Interviewer: The target is a tetratricopeptide repeat protein from Bacteroidaceae: MYLPAQDYENEGNFDDAFSWYNKAAMQGLADGINNVAMYYLEGLVVTLDVDKTINLLESIADKIPVAKINLACIYLEEKGCPQDSEKGMELLRHAVSGEGPAAFTIGKIHLGGMYGAPVDYKIAIKWFEKAYALEIYENVEILCDFYEGLYSRKVKNREKYKLWSDIRKDIAARKSDLYFQVLLTCR

The starting minibinder is: SYRGFSPEFKKQHRKNQAKLRKLLKAYYKAKEAGTPESKKEAAELKAQILELKQIIAKKIFEASPYVR

Folding the sequences together gives this model.
Amino acid sequence: MYLPAQDYENEGNFDDAFSWYNKAAMQGLADGINNVAMYYLEGLVVTLDVDKTINLLESIADKIPVAKINLACIYLEEKGCPQDSEKGMELLRHAVSGEGPAAFTIGKIHLGGMYGAPVDYKIAIKWFEKAYALEIYENVEILCDFYEGLYSRKVKNREKYKLWSDIRKDIAARKSDLYFQVLLTCR
Amino acid sequence: SYRGFSPEFKKQHRKNQAKLRKLLKAYYKAKEAGTPESKKEAAELKAQILELKQIIAKKIFEASPYVR
């Protein structure tokens, strides 16, 4: 059920994707409910409705950690609701052990010194590296910036910069291979 | 099935990174010179650098990837 909806999204067919997610949600599938909630959060296919987003996510928060991460981000960013950073942080702590996006969010909080946390680049680096181990690849550029010394000379490290720069190149090479494979299948 | 940063965010982020690198180069050059004029320039650059770091951190957070 999931695969057809993702294919539709990759093709830009958001109406068809939403229809599939909505069918899954009507069956009570938590991943379907989560995706329907994201369409309401973004106002995609449907009119933006943050209250409905929260209600949908709350209905599945005890079933899947993904819902906790999404709720946490809503409360932390004040998206159409009163800010509740303590609730947002609690939700992240409950989700962090197995979820790369939770680790990435905590790293971002220490990068910016947000929600009562001080700016702490060493802590941010630890959380970004944990997020990478949990397959969050977007933060590799940020890790390169840290080890280059862009944010602080105190975390500058030539050996770590080399390591993470090589990882960045490897990720770019894998993306190029996937793009090339798509072109071959389209010919 | 983490979707990551948008192309628009990536483009803006690269511009901010380049600006930060340029400001840092100017800042350390001004600190090295040591004249009263260069000390004033360094202080103004330091303020701009601190502000840009906060902007970058906020934009990275606001690009928070909701998970599908």

Designer: Every structure and binding outcome here is a computed prediction, not a measurement.

Interviewer: The first round makes R3L and R21Q in the binder. R3 forms a salt bridge with target E9, and R21 with target D145 and E148. How does that look for binding?

Designer: Poor; predicted binding deteriorates sharply. The binder sits differently, with L3 against target V50, E77 and E78 and Q21 lacking a steady partner. Losing both positive charges probably frees it from these acidic sites.

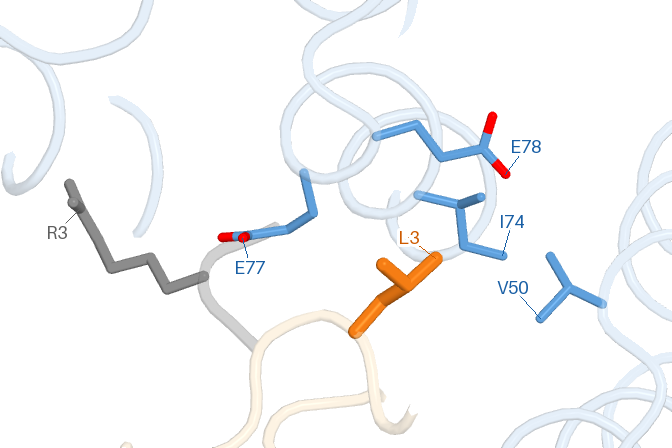
R3L is shown near target V50, E77 and E78, with the old binder overlaid on the new pose, the old side chain gray, the new orange and target residues blue. These views use one predicted model apiece and draw its polar contacts as dashes; the text follows the consensus of the predictions, so the two can differ.

Interviewer: Back on the starting design, take Y2I and E62Q. Y2 lies against target P101, I136 and E138, while E62 grazes target E77. Is this an upgrade?

Designer: No, it's a predicted downgrade. I2 trades target E138 for F104, Q62 has no stable contact, and binder Y28 and Y66 lose hydrogen bonds. Either mutation could be responsible.

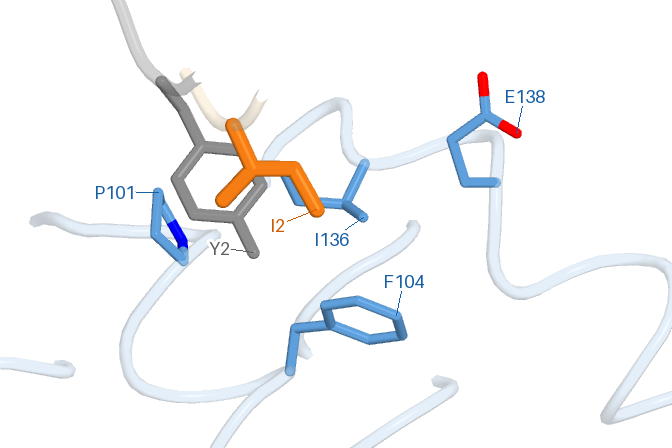
Y2I is shown with target P101, F104, I136 and E138.

Interviewer: Next come R3K and F61L. R3 pairs with target E9, and F61, on helix 2, nestles among target E77, T105, K108, I109, M114 and Y115. Should this bind worse?

Designer: Yes, far worse in the prediction. K3 loses the salt bridge, and L61 reaches only target K108, M114 and Y115. Leucine may underfill that pocket, though the lysine could share the blame.

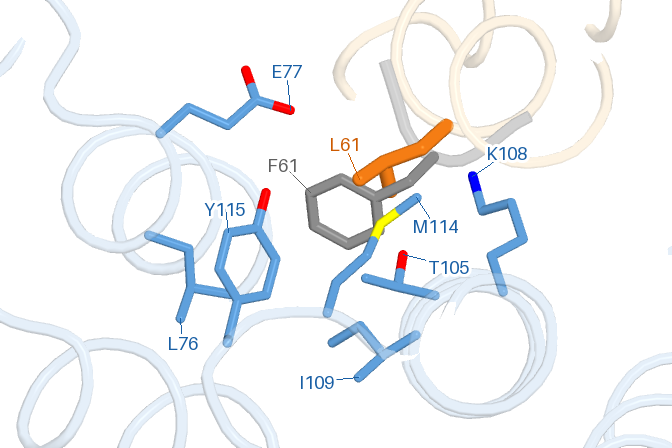
F61L is shown with target K108, I109, M114 and Y115.

Interviewer: Binder K10, on helix 1, sits near target K175, and binder K53, on helix 2, touches target Y151 and hydrogen-bonds to its backbone. After K10Y and K53Q, does the binder attach better?

Designer: Yes, it's predicted to attach better, and it becomes the incumbent, the design that further mutations build on. Y10 rests on target E141, and Q53 bonds to the backbones of both target L150 and Y151. Relief from charge repulsion and the added bond may each help.

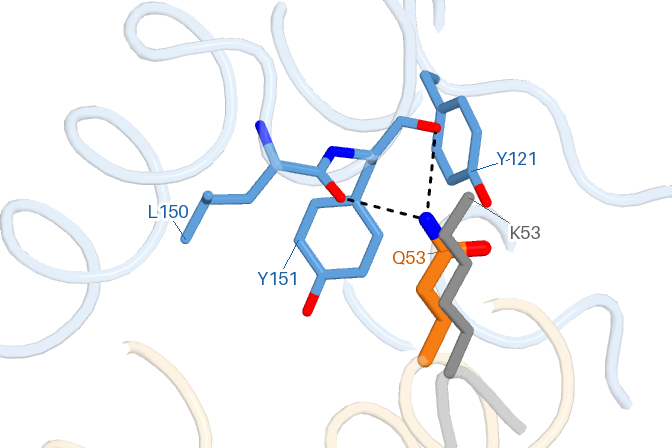
K53Q is shown with target Y121, L150 and Y151.

Interviewer: In the binder's loops, G4 brushes target E138, while V67 touches target V66 and P101 and bonds through its backbone to target N34 and N70. How's binding affected by G4R and V67M?

Designer: Hardly at all, as modelled, so the incumbent stays. R4 gains a salt bridge to target D177, while M67 meets target I69 and P101 but loses the N34 bond. Gains and losses may cancel.

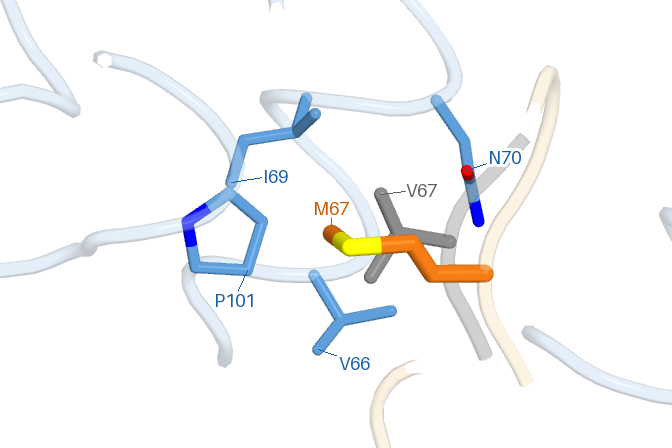
V67M is shown with target V66, I69, N70 and P101.

Interviewer: Binder Y28 leans on target R153, and F61 on target K108, M114 and Y115. Are Y28F and F61H likely to be harmful?

Designer: No, they're predicted to be neutral, and aren't kept. F28 holds the same contact. H61 stays against target M114 and Y115 and hydrogen-bonds to the latter, suggesting that another flat ring can serve here.

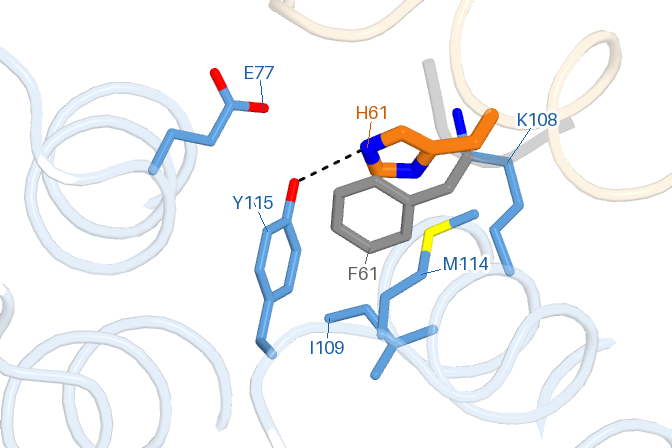
F61H is shown with target K108, M114 and Y115.

Interviewer: Binder R21 forms a salt bridge with target E148, and S64 skims target K108. How do R21Y and S64D look?

Designer: Poor; computed binding deteriorates. Y21 only grazes target E148 and L150, and D64 makes no salt bridge with target K108. The lost charge pair is the likeliest cost.

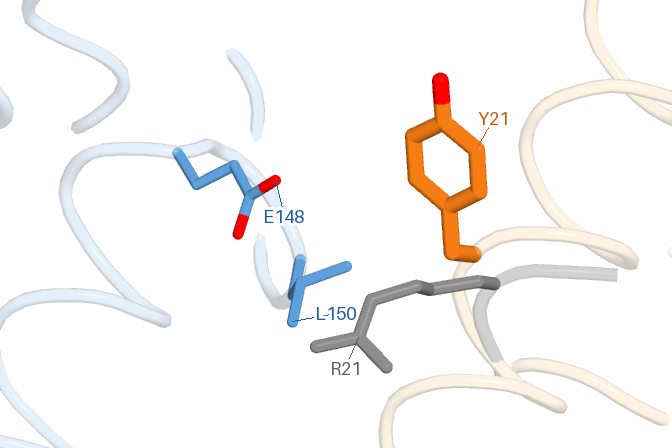
R21Y is shown with target E148 and L150.

Interviewer: Now H13Y and I60S. Binder H13 touches target E141 and hydrogen-bonds to D145, while I60 sits against target K108, L111 and I142. Is this an upgrade over the incumbent?

Designer: No, a downgrade is predicted. The binder shifts, placing Y13 on target F104, K108 and E138, while S60 just hydrogen-bonds to target K108. Losing a polar anchor and a hydrophobic contact together plausibly lets it slide.

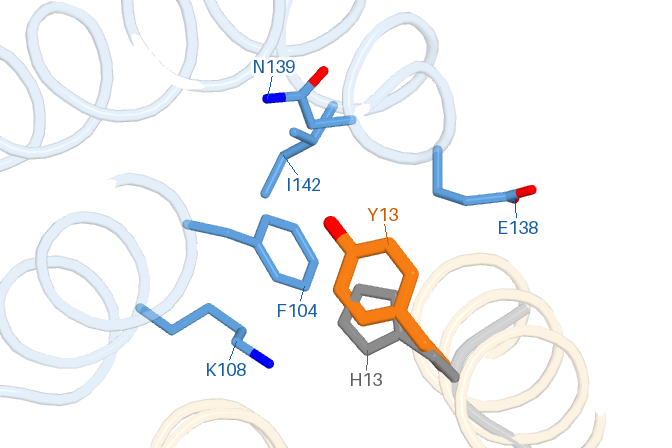
H13Y is shown near target F104, K108 and E138, with the old binder overlaid on the new pose.

Interviewer: Binder A57 touches target L111, and the terminal R68 pairs with target E9 and E42 while lying on M38. Should A57W with R68V bind worse?

Designer: Yes, it's expected to bind much worse. The binder adopts another pose, with W57 on target F104, K108 and E138 and V68 disengaged. Tryptophan may not fit alanine's space, and valine cannot replace the salt bridges.

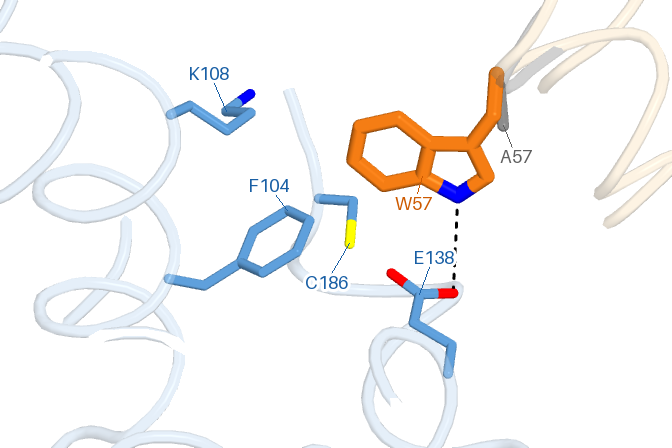
A57W is shown near target F104, K108 and E138, with the old binder overlaid on the new pose.

Interviewer: Consider I60Q and V67L. I60 contacts target K108, L111 and I142, and V67 contacts target N34, V66, N70 and P101. Does the binder attach better?

Designer: No, it's modelled as attaching far less well. Q60 keeps only target L111. L67 moves to target I69, retaining just the N70 bond. Since V67M was tolerated alongside G4R, I suspect the polar residue at 60, but that isn't isolated.

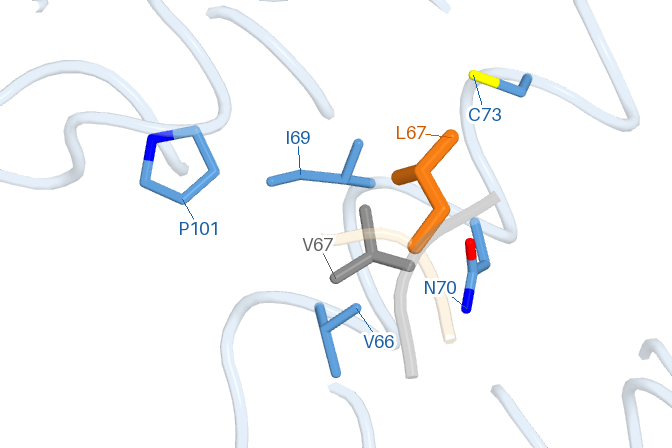
V67L is shown with target V66, I69, N70 and P101.

Interviewer: Binder F5 nestles against target F104, E138 and I142, and R68 bridges target E9 and E42. How's binding affected by F5E and R68P?

Designer: Very negatively, by the prediction. E5 puts a negative charge beside target E138, and P68 merely brushes target N34, N35 and V66. Both ends of the binder probably lose their grip.

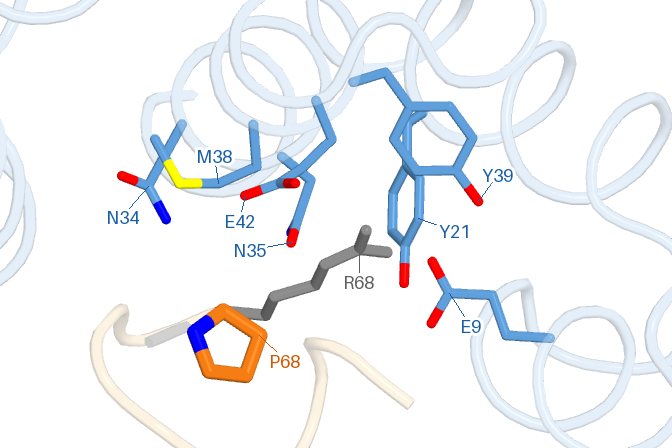
R68P is shown with target E9, N34, M38 and E42.

Interviewer: Binder Y2 touches target F104 and I136 and hydrogen-bonds to E138, and F5 covers target F104, E138 and I142. Are Y2D and F5Y likely to do harm?

Designer: Yes, harm is predicted. D2 finds no lasting partner, Y5 loses target I142, and binder Y66 leaves its usual site. Aspartate seems ill suited to a hydrophobic patch edged by a glutamate.

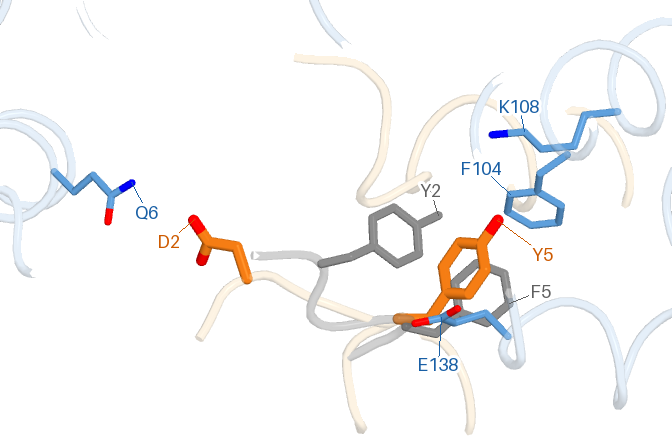
F5Y and Y2D are shown near target F104, K108 and E138, with the old binder overlaid on the new pose.

Interviewer: Binder Y2 has those same contacts, and F61 rests on target K108, M114 and Y115. How do Y2F and F61Q look?

Designer: Very poor; predicted binding falls steeply and the pose shifts. F2 touches target P101, F104 and I136 but loses the E138 bond. Q61 bonds to target E77 and keeps M114, giving up K108 and Y115. The missing ring at 61 may matter, as may the hydroxyl at 2.

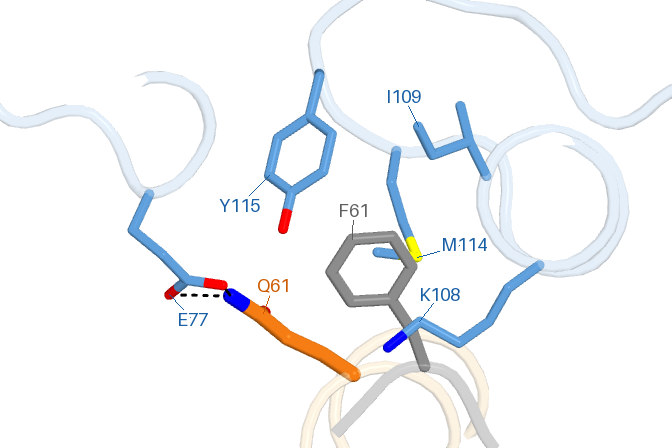
F61Q is shown with target E77, K108, M114 and Y115.

Interviewer: This round combines F5Y and F61L, changing the rings beside target I142 and Y115, respectively. Is it an upgrade?

Designer: No, it's a large computed downgrade. Each loses that very contact: Y5 keeps only target F104 and E138, and L61 only target K108 and M114. Both mutations also appear in earlier losing pairs, so their effects remain entangled.

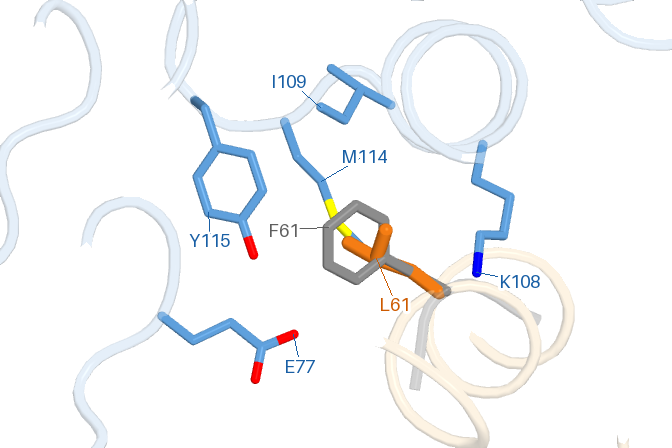
F61L is shown with target E77, K108, M114 and Y115.

Interviewer: In the binder's tail, S64 scarcely reaches target K108, and P65 skims target C73 and E77. Should S64G with P65L bind worse than the incumbent?

Designer: No, it's predicted to bind better, and both are carried forward. L65 settles onto target C73 and E77. G64 still makes little contact, but the backbones of binder I60 and A63 now bond to target K108. A more flexible loop may fit more closely.

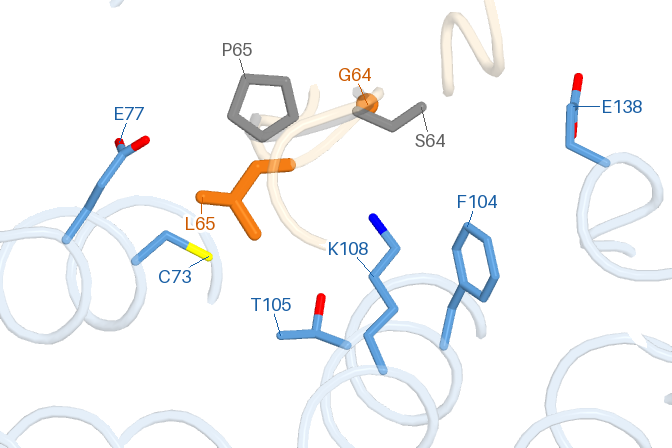
P65L and S64G are shown with target C73, E77 and K108.

Interviewer: Binder Q17 hydrogen-bonds to target E141 and D145, and Q54 to the backbone of target G112. After Q17L and Q54N, does the binder attach better?

Designer: No, it's expected to attach less well. L17 still lies against target D145 and L150, but its side chain cannot hydrogen-bond, and the shorter N54 loses contact. Those missing bonds probably explain it.

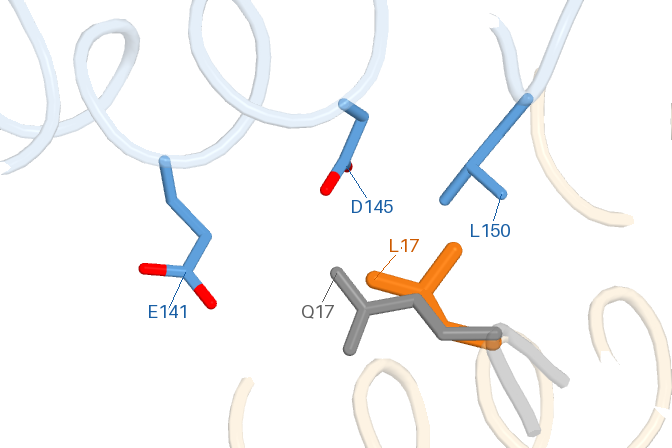
Q17L is shown with target E141, D145 and L150.

Interviewer: Binder Q17 bonds to those two acids, and Q53 to the backbones of target L150 and Y151. How's binding affected by Q17E and Q53R?

Designer: Negatively, with a large predicted drop. R53 preserves glutamine's contacts, whereas E17 brings its negative charge close to target E141 and D145. Repulsion there is the likelier cause.

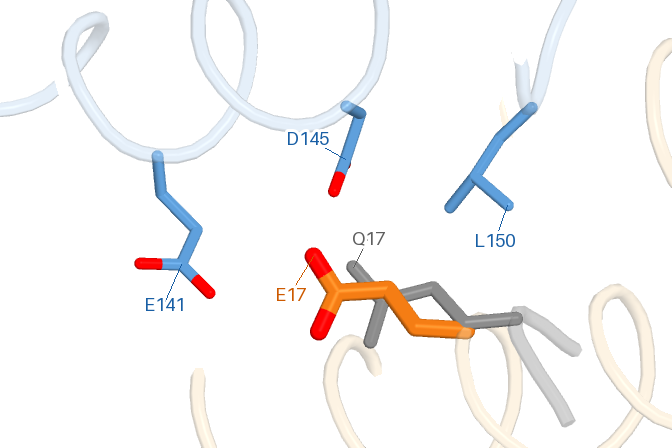
Q17E is shown with target E141, D145 and L150.

Interviewer: Binder G4 only brushes target E138, and E62 has no steady partner. Are G4P and E62K likely to be harmful?

Designer: No, they're predicted to be beneficial, and both are kept. P4 lies against target F104 and E138, and K62 forms a salt bridge with target E77. Binder R3 and Y10 also gain target F180 and L183, respectively. Proline may steady the loop while lysine complements the local charge.

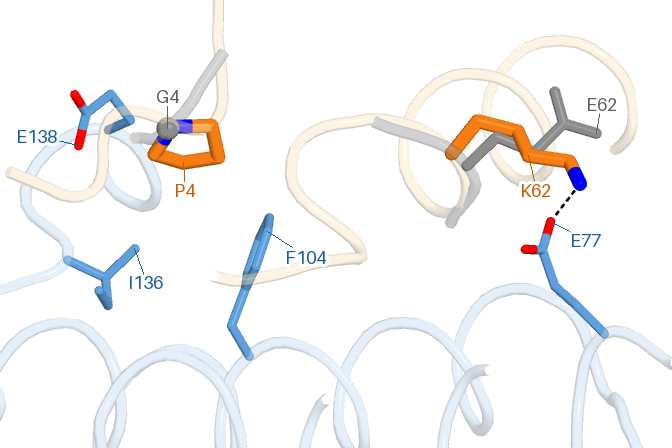
G4P and E62K are shown with target E77, F104, I136 and E138.

Interviewer: Which design is best overall?

Designer: The one carrying G4P, K10Y, K53Q, E62K, S64G and P65L. It is predicted to bind far better than the start, with a confidently modelled interface: SYRPFSPEFYKQHRKNQAKLRKLLKAYYKAKEAGTPESKKEAAELKAQILELQQIIAKKIFKAGLYVR

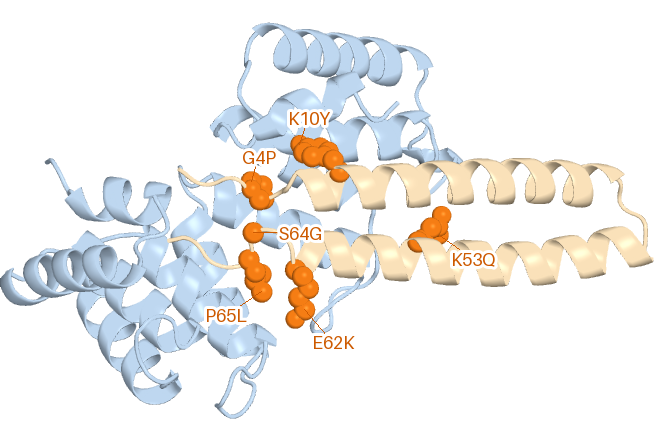
The final complex is shown with the target pale blue, the binder pale orange and side chains that differ from the start as orange spheres.

Interviewer: What does this target want from a binder?

Designer: The mutations come in pairs, so individual preferences are inferences. Along the target's acidic surface, the predictions favor hydrogen-bond donors and positive charges: binder H13 and Q17 at target D145, R21 at target E148, K62 at target E77, and R68 at target E9 and E42. Binder Q53 suits the backbone of target L150 and Y151.

They also favor closely fitting hydrophobic groups: binder Y2, P4 and F5 around target F104, a small A57 and a nonpolar I60 at target L111, and a flat ring at 61 against target M114 and Y115. In the tail, binder G64 and L65 lead into Y66 and V67, which lie around target N70. An uncharged tyrosine suits position 10.

The predictions argue against acids at binder positions 2, 5 and 17, bulk at 57, polar residues at 60, leucine or glutamine at 61, and removing the arginines at 3, 21 and 68.